# Mutations at the interface of a nanobody and DnaJ

The starting design was a 121-residue nanobody (VHH) modelled against the molecular chaperone DnaJ from Bacterioplanes sanyensis, possibly a single domain of it. All structures and outcomes came from computation, and none was measured experimentally.

Target sequence: MDFDLNASIDMLQQRLQHILADGEARTEHQLISDLQQQGLFNPDVLRDSLTLFRCHFLLMHCLYRIRQQWQAQRCFELDISALRIQARPFSSTAPQGGEALPHTSDPLASYYLDLSQLHTQRDEVEALLQSFWTALANGENRSDDLALLELDNTASDDDVRQQYKRLAMRYHPDRGGDAARFNAISQAYERLKTHFG

Starting nanobody: QVQLVESGGGLVQAGDSLRLSCAASGLTLSDAAMGWFRQAPGREREFVASIYFSGDLTYGTDSVKGRFAISRDNAKNTMYLQMNSLKPEDTAVYYCAALLGFLPGADAAYWGQGTQVTVSS

Predicted structure:
């Protein structure tokens, strides 16, 4: 079992390096489809969240390994995002001859390079998927509340506190302000406050 | 340019059914994870249901599981939410969303404009 997994990872990585070396952009789904057509990626596919998670994880594991290797070999840069997986020529302005310092924290790389995440159980995967969709909704709620306070998504907790004080004074009913607006900004502030660090 | 357009909302009576549609352009649904969300007046937007490009489904709460069914038609590039046994508490603006990656973490999300569903008692 473990021996077969390691051999499968090496084969997947070799195929992905071959596909991506042409510099063409691909989506995650396009890469999964190619691997399936080659018989190299054999999830018992398509209607099971656990199998899909494992296919996704193995693909990303291989992509992050390739990115490390290509950086060390100075042959390509590899962009890895939901929208685009693409090799670019190695930058001549990159650090020469040495270990490239990890100048940006990349928690996604740390997660996907940890092969033990393949042991995530079905119930955990299903909970993870639900939590990710819930987090997406929460991000939109934050954006809406920040807009009510006339702030953008870069606002800090202190920016929120200061802006709320400004708007509350401007719209306060005791100062002739619009009570509906005052209530709206107060409610937005209370929701945002629940997430202060 | 990605666009998602919801339709099928309206005013109905408690116990009725509605089917919402989310038509996509600028992306292919077989490449995306898709979800339905709703936002009642004065409340936060909440997750209702999702469908992955594999066909795998997730539901947000037990109260909609069994009453609501998410599906898609890849040939029409359209996702659906079938809502049965509607209750006044289902009154909300319903939104569809699309993600081009498997996990929604750092990935860009695309949102529709929303369609109003109102359920009278």

Residues are numbered sequentially along each chain, without an antibody numbering scheme.

The nanobody sat on a largely helical surface. Its Ala33, Phe37, Phe47, Ser50, Tyr52 and Leu99 surrounded target Trp133. CDR1 reached target His29, CDR2 lay along target Leu46 to Leu52, and CDR3 covered target His56, Phe132 and Leu136. Framework residues also met target Glu140 and Asn141. Each variant was made from the current lead, initially this design, and compared with it.

## 1. Asp107Glu

Asp107 in CDR3 had no steady contact with the target. With glutamate there, predicted binding was about the same, and the starting design remained the lead. The longer side chain reached target Leu83, but a leucine offers a carboxylate no polar partner, which may explain the lack of benefit.

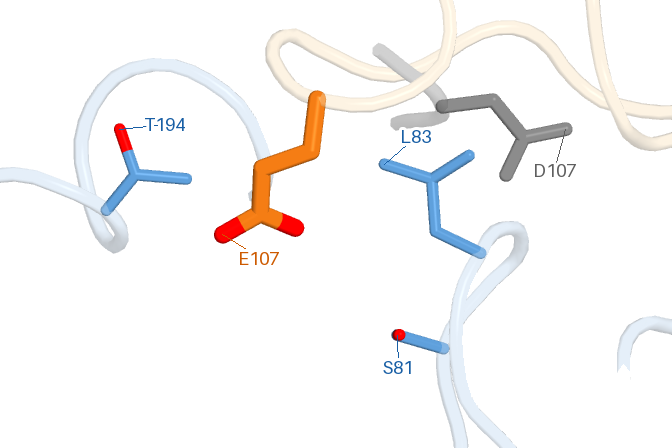
Asp107Glu near target Ser81, Leu83 and Thr194, with the old binder overlaid on the new pose (old side chain gray, new orange, target residues blue). Only one of the repeated predictions is pictured each time, with dashes for its possible hydrogen bonds; the description keeps to bonds found in a majority of the models.

## 2. Phe53Tyr + Ser54Phe + Leu103Phe

In CDR2, Phe53 packed against target His29 and Leu52, while Ser54 touched target Leu46 and Leu52 and hydrogen-bonded to the Leu46 backbone. Leu103 in CDR3 contacted target His56 and Phe132. The variant was expected to be a stronger binder and became the current lead.

The pose shifted, and framework contacts with target Asn141 and Arg191 were lost. Tyr53 kept target His29, Phe54 traded the hydrogen bond for packing on target Ile32, and Phe103 lay against target Phe53, His56, Leu128 and Leu129. Greater burial of nonpolar surface probably helped, although no single mutation could be credited.

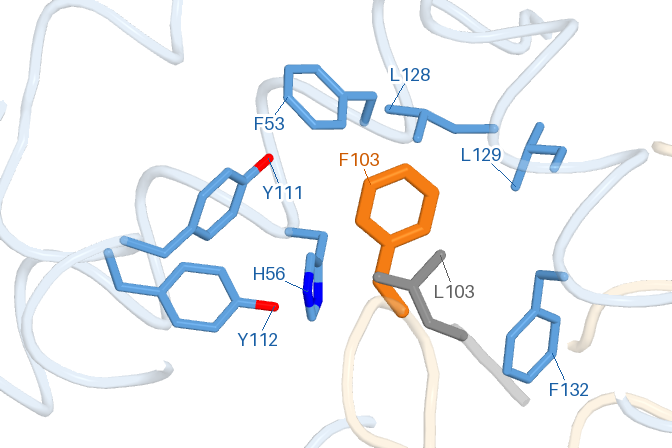
Leu103Phe among target Phe53, His56, Leu128, Leu129 and Phe132.

## 3. Tyr52Trp + Phe54Ile + Leu99Glu

Tyr52 in CDR2 contacted target Leu52 and hydrogen-bonded to Trp133, and Phe54 rested on target Ile32, Leu46 and Leu52. Leu99 in CDR3 lay against target Trp133 and Leu136. A far weaker binder was predicted, and the lead was kept. The complex could not be modelled reliably, so any explanation is tentative: glutamate may have placed a charge in a hydrophobic patch, or tryptophan may have crowded it.

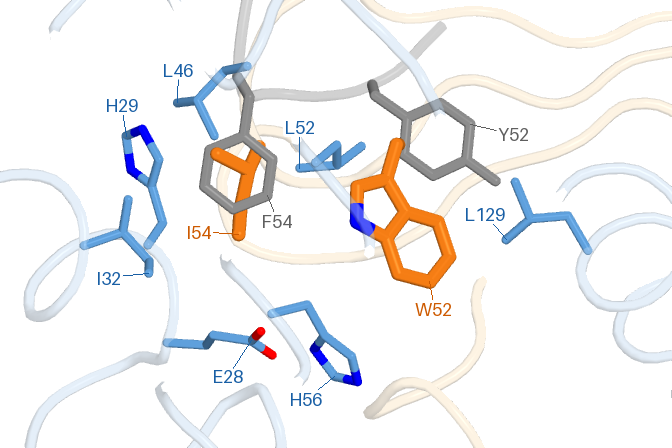
Phe54Ile and Tyr52Trp with target Ile32, Leu46, Leu52 and Leu129.

## 4. Leu57Tyr

Leu57 in CDR2 only grazed target Arg47, Asp48, Ser49 and Leu52. The variant was expected to bind about as well as the lead and was not adopted. Tyr57 settled against the last three of these residues, but the pose moved and binder Phe103 left target His56. The gains and losses may have cancelled.

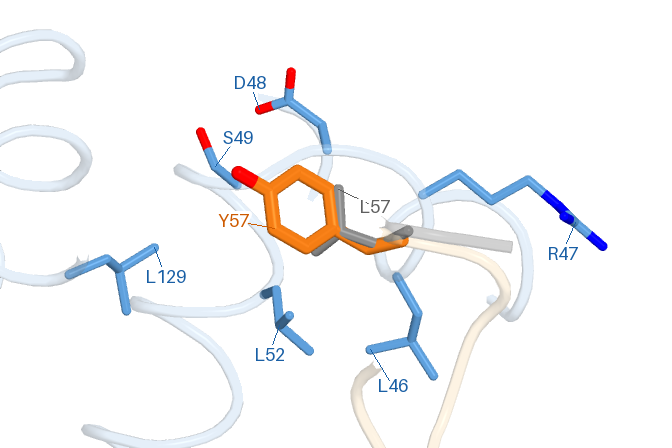
Leu57Tyr beside target Arg47, Asp48, Ser49 and Leu52.

## 5. Phe54Ser + Gly55Pro + Ala108Pro

Phe54 covered target Ile32, Leu46 and Leu52, whereas Gly55 in CDR2 and Ala108 in CDR3 had no persistent contacts. This combination was expected to be a stronger binder, and all three mutations were carried forward.

The restored Ser54 touched target Leu46 and Arg47, and binder Tyr53 gained Leu46. Neither proline engaged the target steadily. Because proline restricts the backbone, Pro55 may have held CDR2 in a useful shape, but its effect was not isolated.

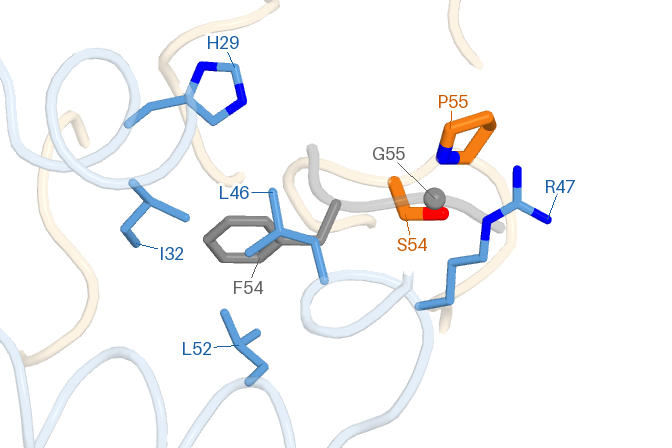
Phe54Ser and Gly55Pro near target Ile32, Leu46, Arg47 and Leu52.

## 6. Ser30Val + Gly35Val + Tyr59Asn

In CDR1, the Ser30 backbone hydrogen-bonded to target His29, and Gly35 brushed target Trp133. Tyr59 in CDR2 hydrogen-bonded to target Ser49 and packed against Glu126 and Leu129. Predicted binding fell sharply, and the variant was discarded.

Val30 touched target His29 and Val35 met Trp133, while Asn59 lost contact. In the shifted pose, binder Asp31 and Tyr52 lost their hydrogen bonds to His29 and Trp133, and binder Phe37 left Trp133. Crowding by Val35 and removal of the Tyr59 ring were both plausible causes.

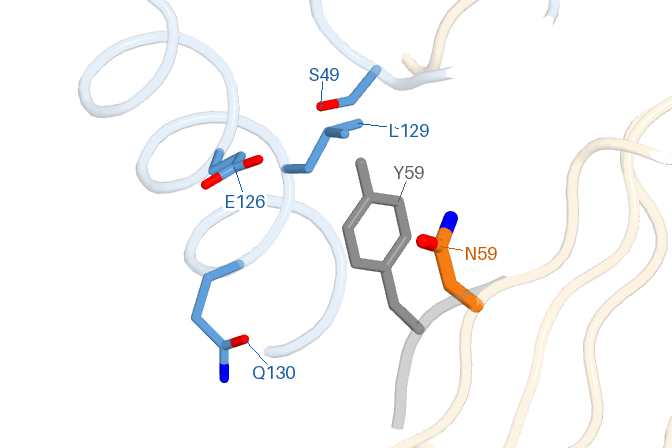
Tyr59Asn with target Ser49, Glu126, Leu129 and Gln130.

## 7. Pro108Ala

Pro108 in CDR3 had no lasting target contact. Reverting it to alanine was expected to give a stronger binder, and this variant became the current lead. Ala108 only skimmed target Ala82, but binder Tyr110 now packed against target Leu83. Releasing the proline constraint may have let CDR3 settle better, which suggests that the gain in variant 5 came from its CDR2 mutations.

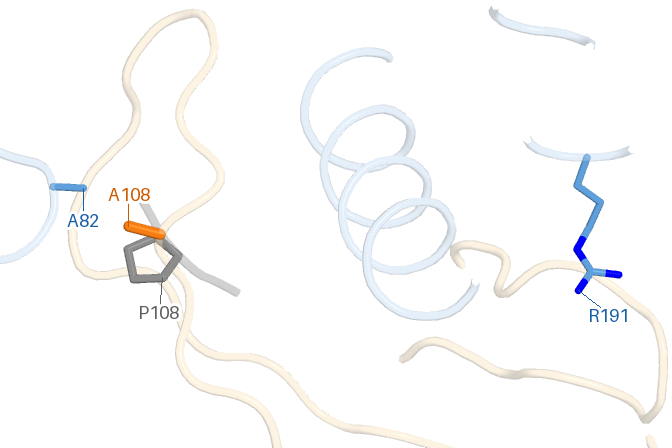
Pro108Ala near target Ala82 and Arg191.

## 8. Ser50Ala + Tyr52Pro + Ala109Pro

Ser50 and Tyr52 in CDR2 both hydrogen-bonded to target Trp133, and Tyr52 also packed against target Leu52 and Leu129. Ala109 in CDR3 touched target Leu136. The variant was expected to be a much weaker binder and was dropped.

Ala50 still touched Trp133 and Pro109 kept Leu136, but Pro52 reached only target Leu52. Losing the aromatic ring and the polar contacts with Trp133 was a likely cause, though the prolines may also have strained the backbone.

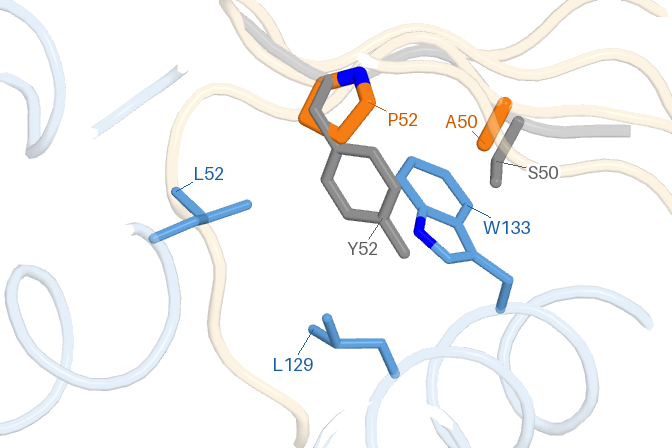
Tyr52Pro and Ser50Ala beside target Leu52, Leu129 and Trp133.

## 9. Ser50Gly + Tyr52Arg + Leu100Phe

The same CDR2 partners of target Trp133 were mutated along with Leu100 in CDR3, which contacted target Thr27 and Leu83. A weaker binder was predicted, so the lead stood.

Gly50 hardly reached Trp133, Arg52 moved to target Phe132, and Phe100 lay on target Ala82 and Leu83. Both hydrogen bonds to Trp133 were again absent, consistent with a useful role for the serine and tyrosine pair. Binder Tyr59 gained Trp133, perhaps compensating in part.

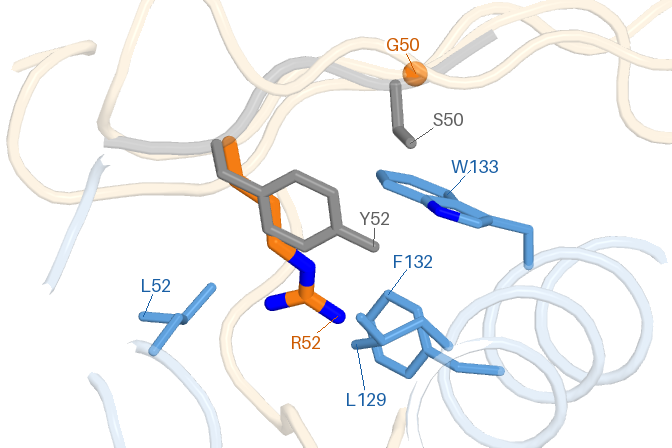
Tyr52Arg and Ser50Gly with target Leu52, Leu129, Phe132 and Trp133.

## 10. Tyr53Lys + Phe102Gly + Phe103Leu

Tyr53 in CDR2 packed against target His29, Leu46 and Leu52. In CDR3, Phe102 contacted target His56 and Phe132 and made backbone hydrogen bonds to Glu28 and His56, while Phe103 now lay on target Met60, Ile80 and Ser81. The result was expected to be a far weaker binder and was not retained.

The pose changed. Lys53 formed a salt bridge with target Asp44 and Leu103 took over the backbone bonds, but Gly102 made only glancing contacts and CDR1 lost its hydrogen bonds to target His29 and Gln30. The new polar contacts apparently could not offset these losses and the removal of aromatic packing.

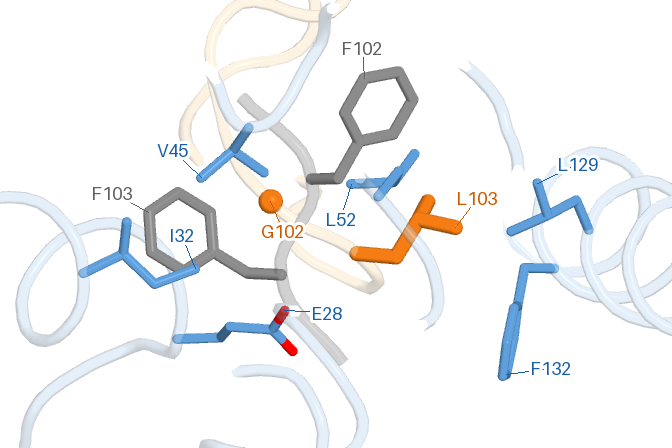
Phe103Leu and Phe102Gly near target Glu28, Leu52, Leu129 and Phe132, with the old binder overlaid on the new pose.

## 11. Asp31Ser

Asp31 in CDR1 packed against and hydrogen-bonded to target His29 and Gln30. This mutation alone was expected to make a much weaker binder, and the lead was unchanged. Ser31 merely grazed target Thr27 and His29. Serine is shorter and uncharged, so it probably could not replace a carboxylate accepting hydrogen bonds from both neighbours.

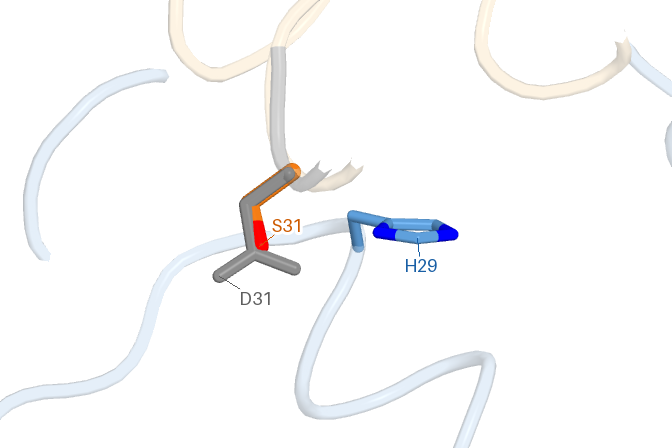
Asp31Ser beside target His29, with the old binder overlaid on the new pose.

## 12. Ser54His

Ser54 in CDR2 touched target Arg47. Histidine left the predicted binding essentially unchanged and was not kept. His54 hydrogen-bonded to Arg47 and added packing on target Leu46, while binder Tyr53 gained a hydrogen bond to target Glu28. These additions did not account for the neutral result.

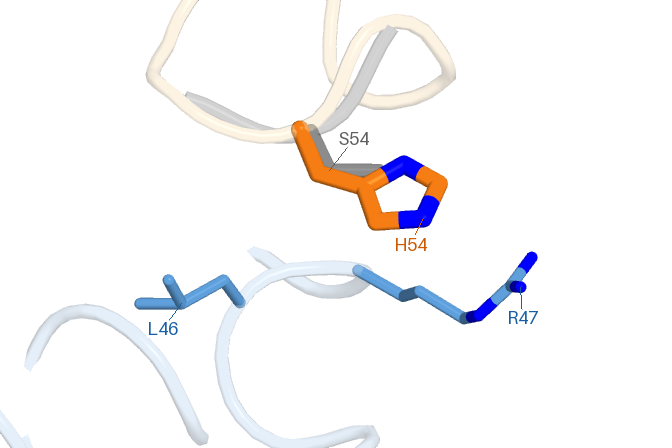
Ser54His next to target Leu46 and Arg47.

## 13. Gly101Ala

Gly101 in CDR3 lightly touched target Glu28 and Ala82. The variant was expected to be a comparable binder, leaving the lead in place. Ala101 packed against Glu28 and formed a backbone hydrogen bond with Ala82. Binder Tyr53 and Leu100 gained hydrogen bonds to Glu28 as Phe102 lost its own, suggesting a rearrangement with little net benefit.

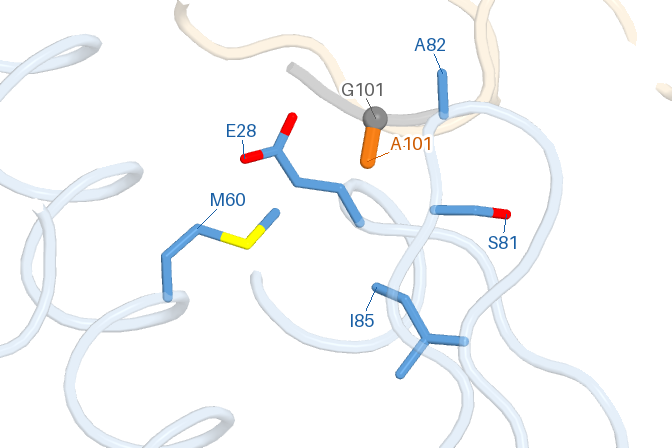
Gly101Ala with target Glu28, Ser81 and Ala82.

## 14. Asp31Ile + Ala33Gly + Tyr53Trp

In CDR1, Asp31 hydrogen-bonded to target His29 and Gln30, and Ala33 touched target Trp133. Tyr53 in CDR2 rested on target His29, Leu46 and Leu52. Binding was predicted to be far weaker, and the variant was set aside.

Ile31 scarcely reached His29, Gly33 lost contact, and Trp53 kept only His29. The pose shifted, and binder Tyr52 lost its hydrogen bond to Trp133. Given variant 11, removing Asp31 could have been sufficient, although the other mutations may have contributed.

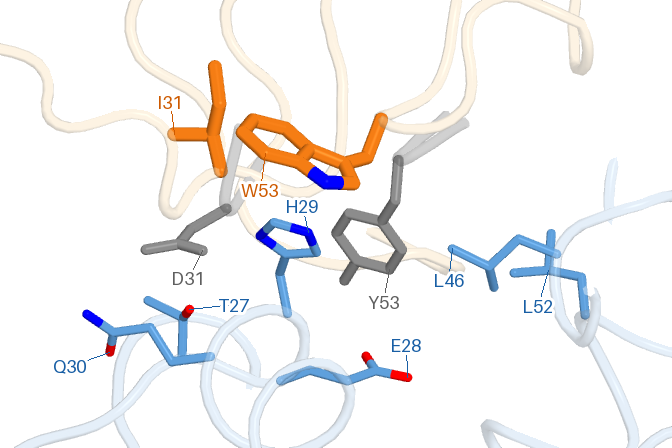
Tyr53Trp and Asp31Ile near target His29, Gln30, Leu46 and Leu52.

## 15. Ala108Gly

Ala108 in CDR3 made only slight contact with target Ala82. No real change in binding was expected with glycine, and the lead was retained. Gly108 brushed target Leu136 instead. Together with variant 7, this suggested that backbone freedom mattered more here than side-chain contact.

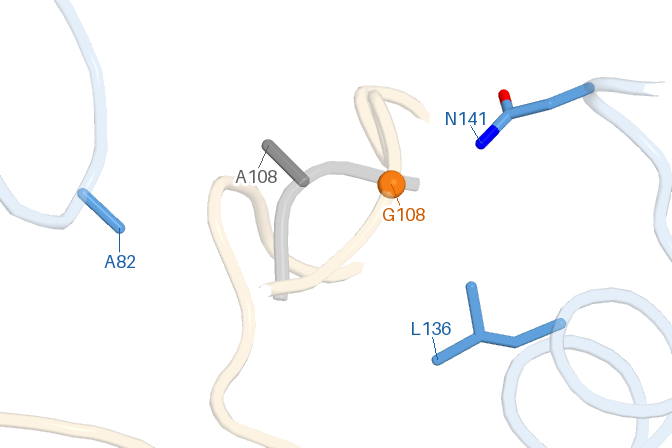
Ala108Gly near target Ala82, Leu136 and Asn141.

## The best design and what the target favors

Variant 7 was the best design. It differed from the start by Phe53Tyr + Gly55Pro + Leu103Phe, had a confidently modelled interface, and was expected to be a much stronger binder.

Final nanobody: QVQLVESGGGLVQAGDSLRLSCAASGLTLSDAAMGWFRQAPGREREFVASIYYSPDLTYGTDSVKGRFAISRDNAKNTMYLQMNSLKPEDTAVYYCAALLGFFPGADAAYWGQGTQVTVSS

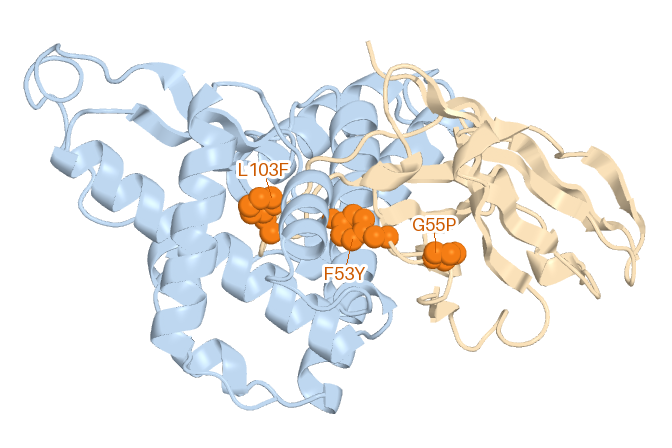
The final complex, with the target pale blue, the binder pale orange and side chains that differ from the start as orange spheres.

The predictions favored a hydrogen-bonding carboxylate at binder position 31, facing target His29 and Gln30, the clearest requirement shown by a single mutation. Around target Trp133, they favored binder Ser50 and Tyr52 as polar partners, a small residue at 35 and hydrophobic Leu99. They also favored aromatic side chains at 53, 102 and 103, covering target Leu46 and Leu52, His56 and Phe132, and Met60 and Ile80, respectively, along with Pro55 and Tyr59 in CDR2. These latter preferences all rested on combined mutations.

Extra contacts from binder positions 54, 57, 101 and 107 brought no predicted gain when tested singly. The predictions argued against replacing Asp31, placing proline at 108, stripping aromatic rings from the interface, or adding charge or bulk beside target Trp133.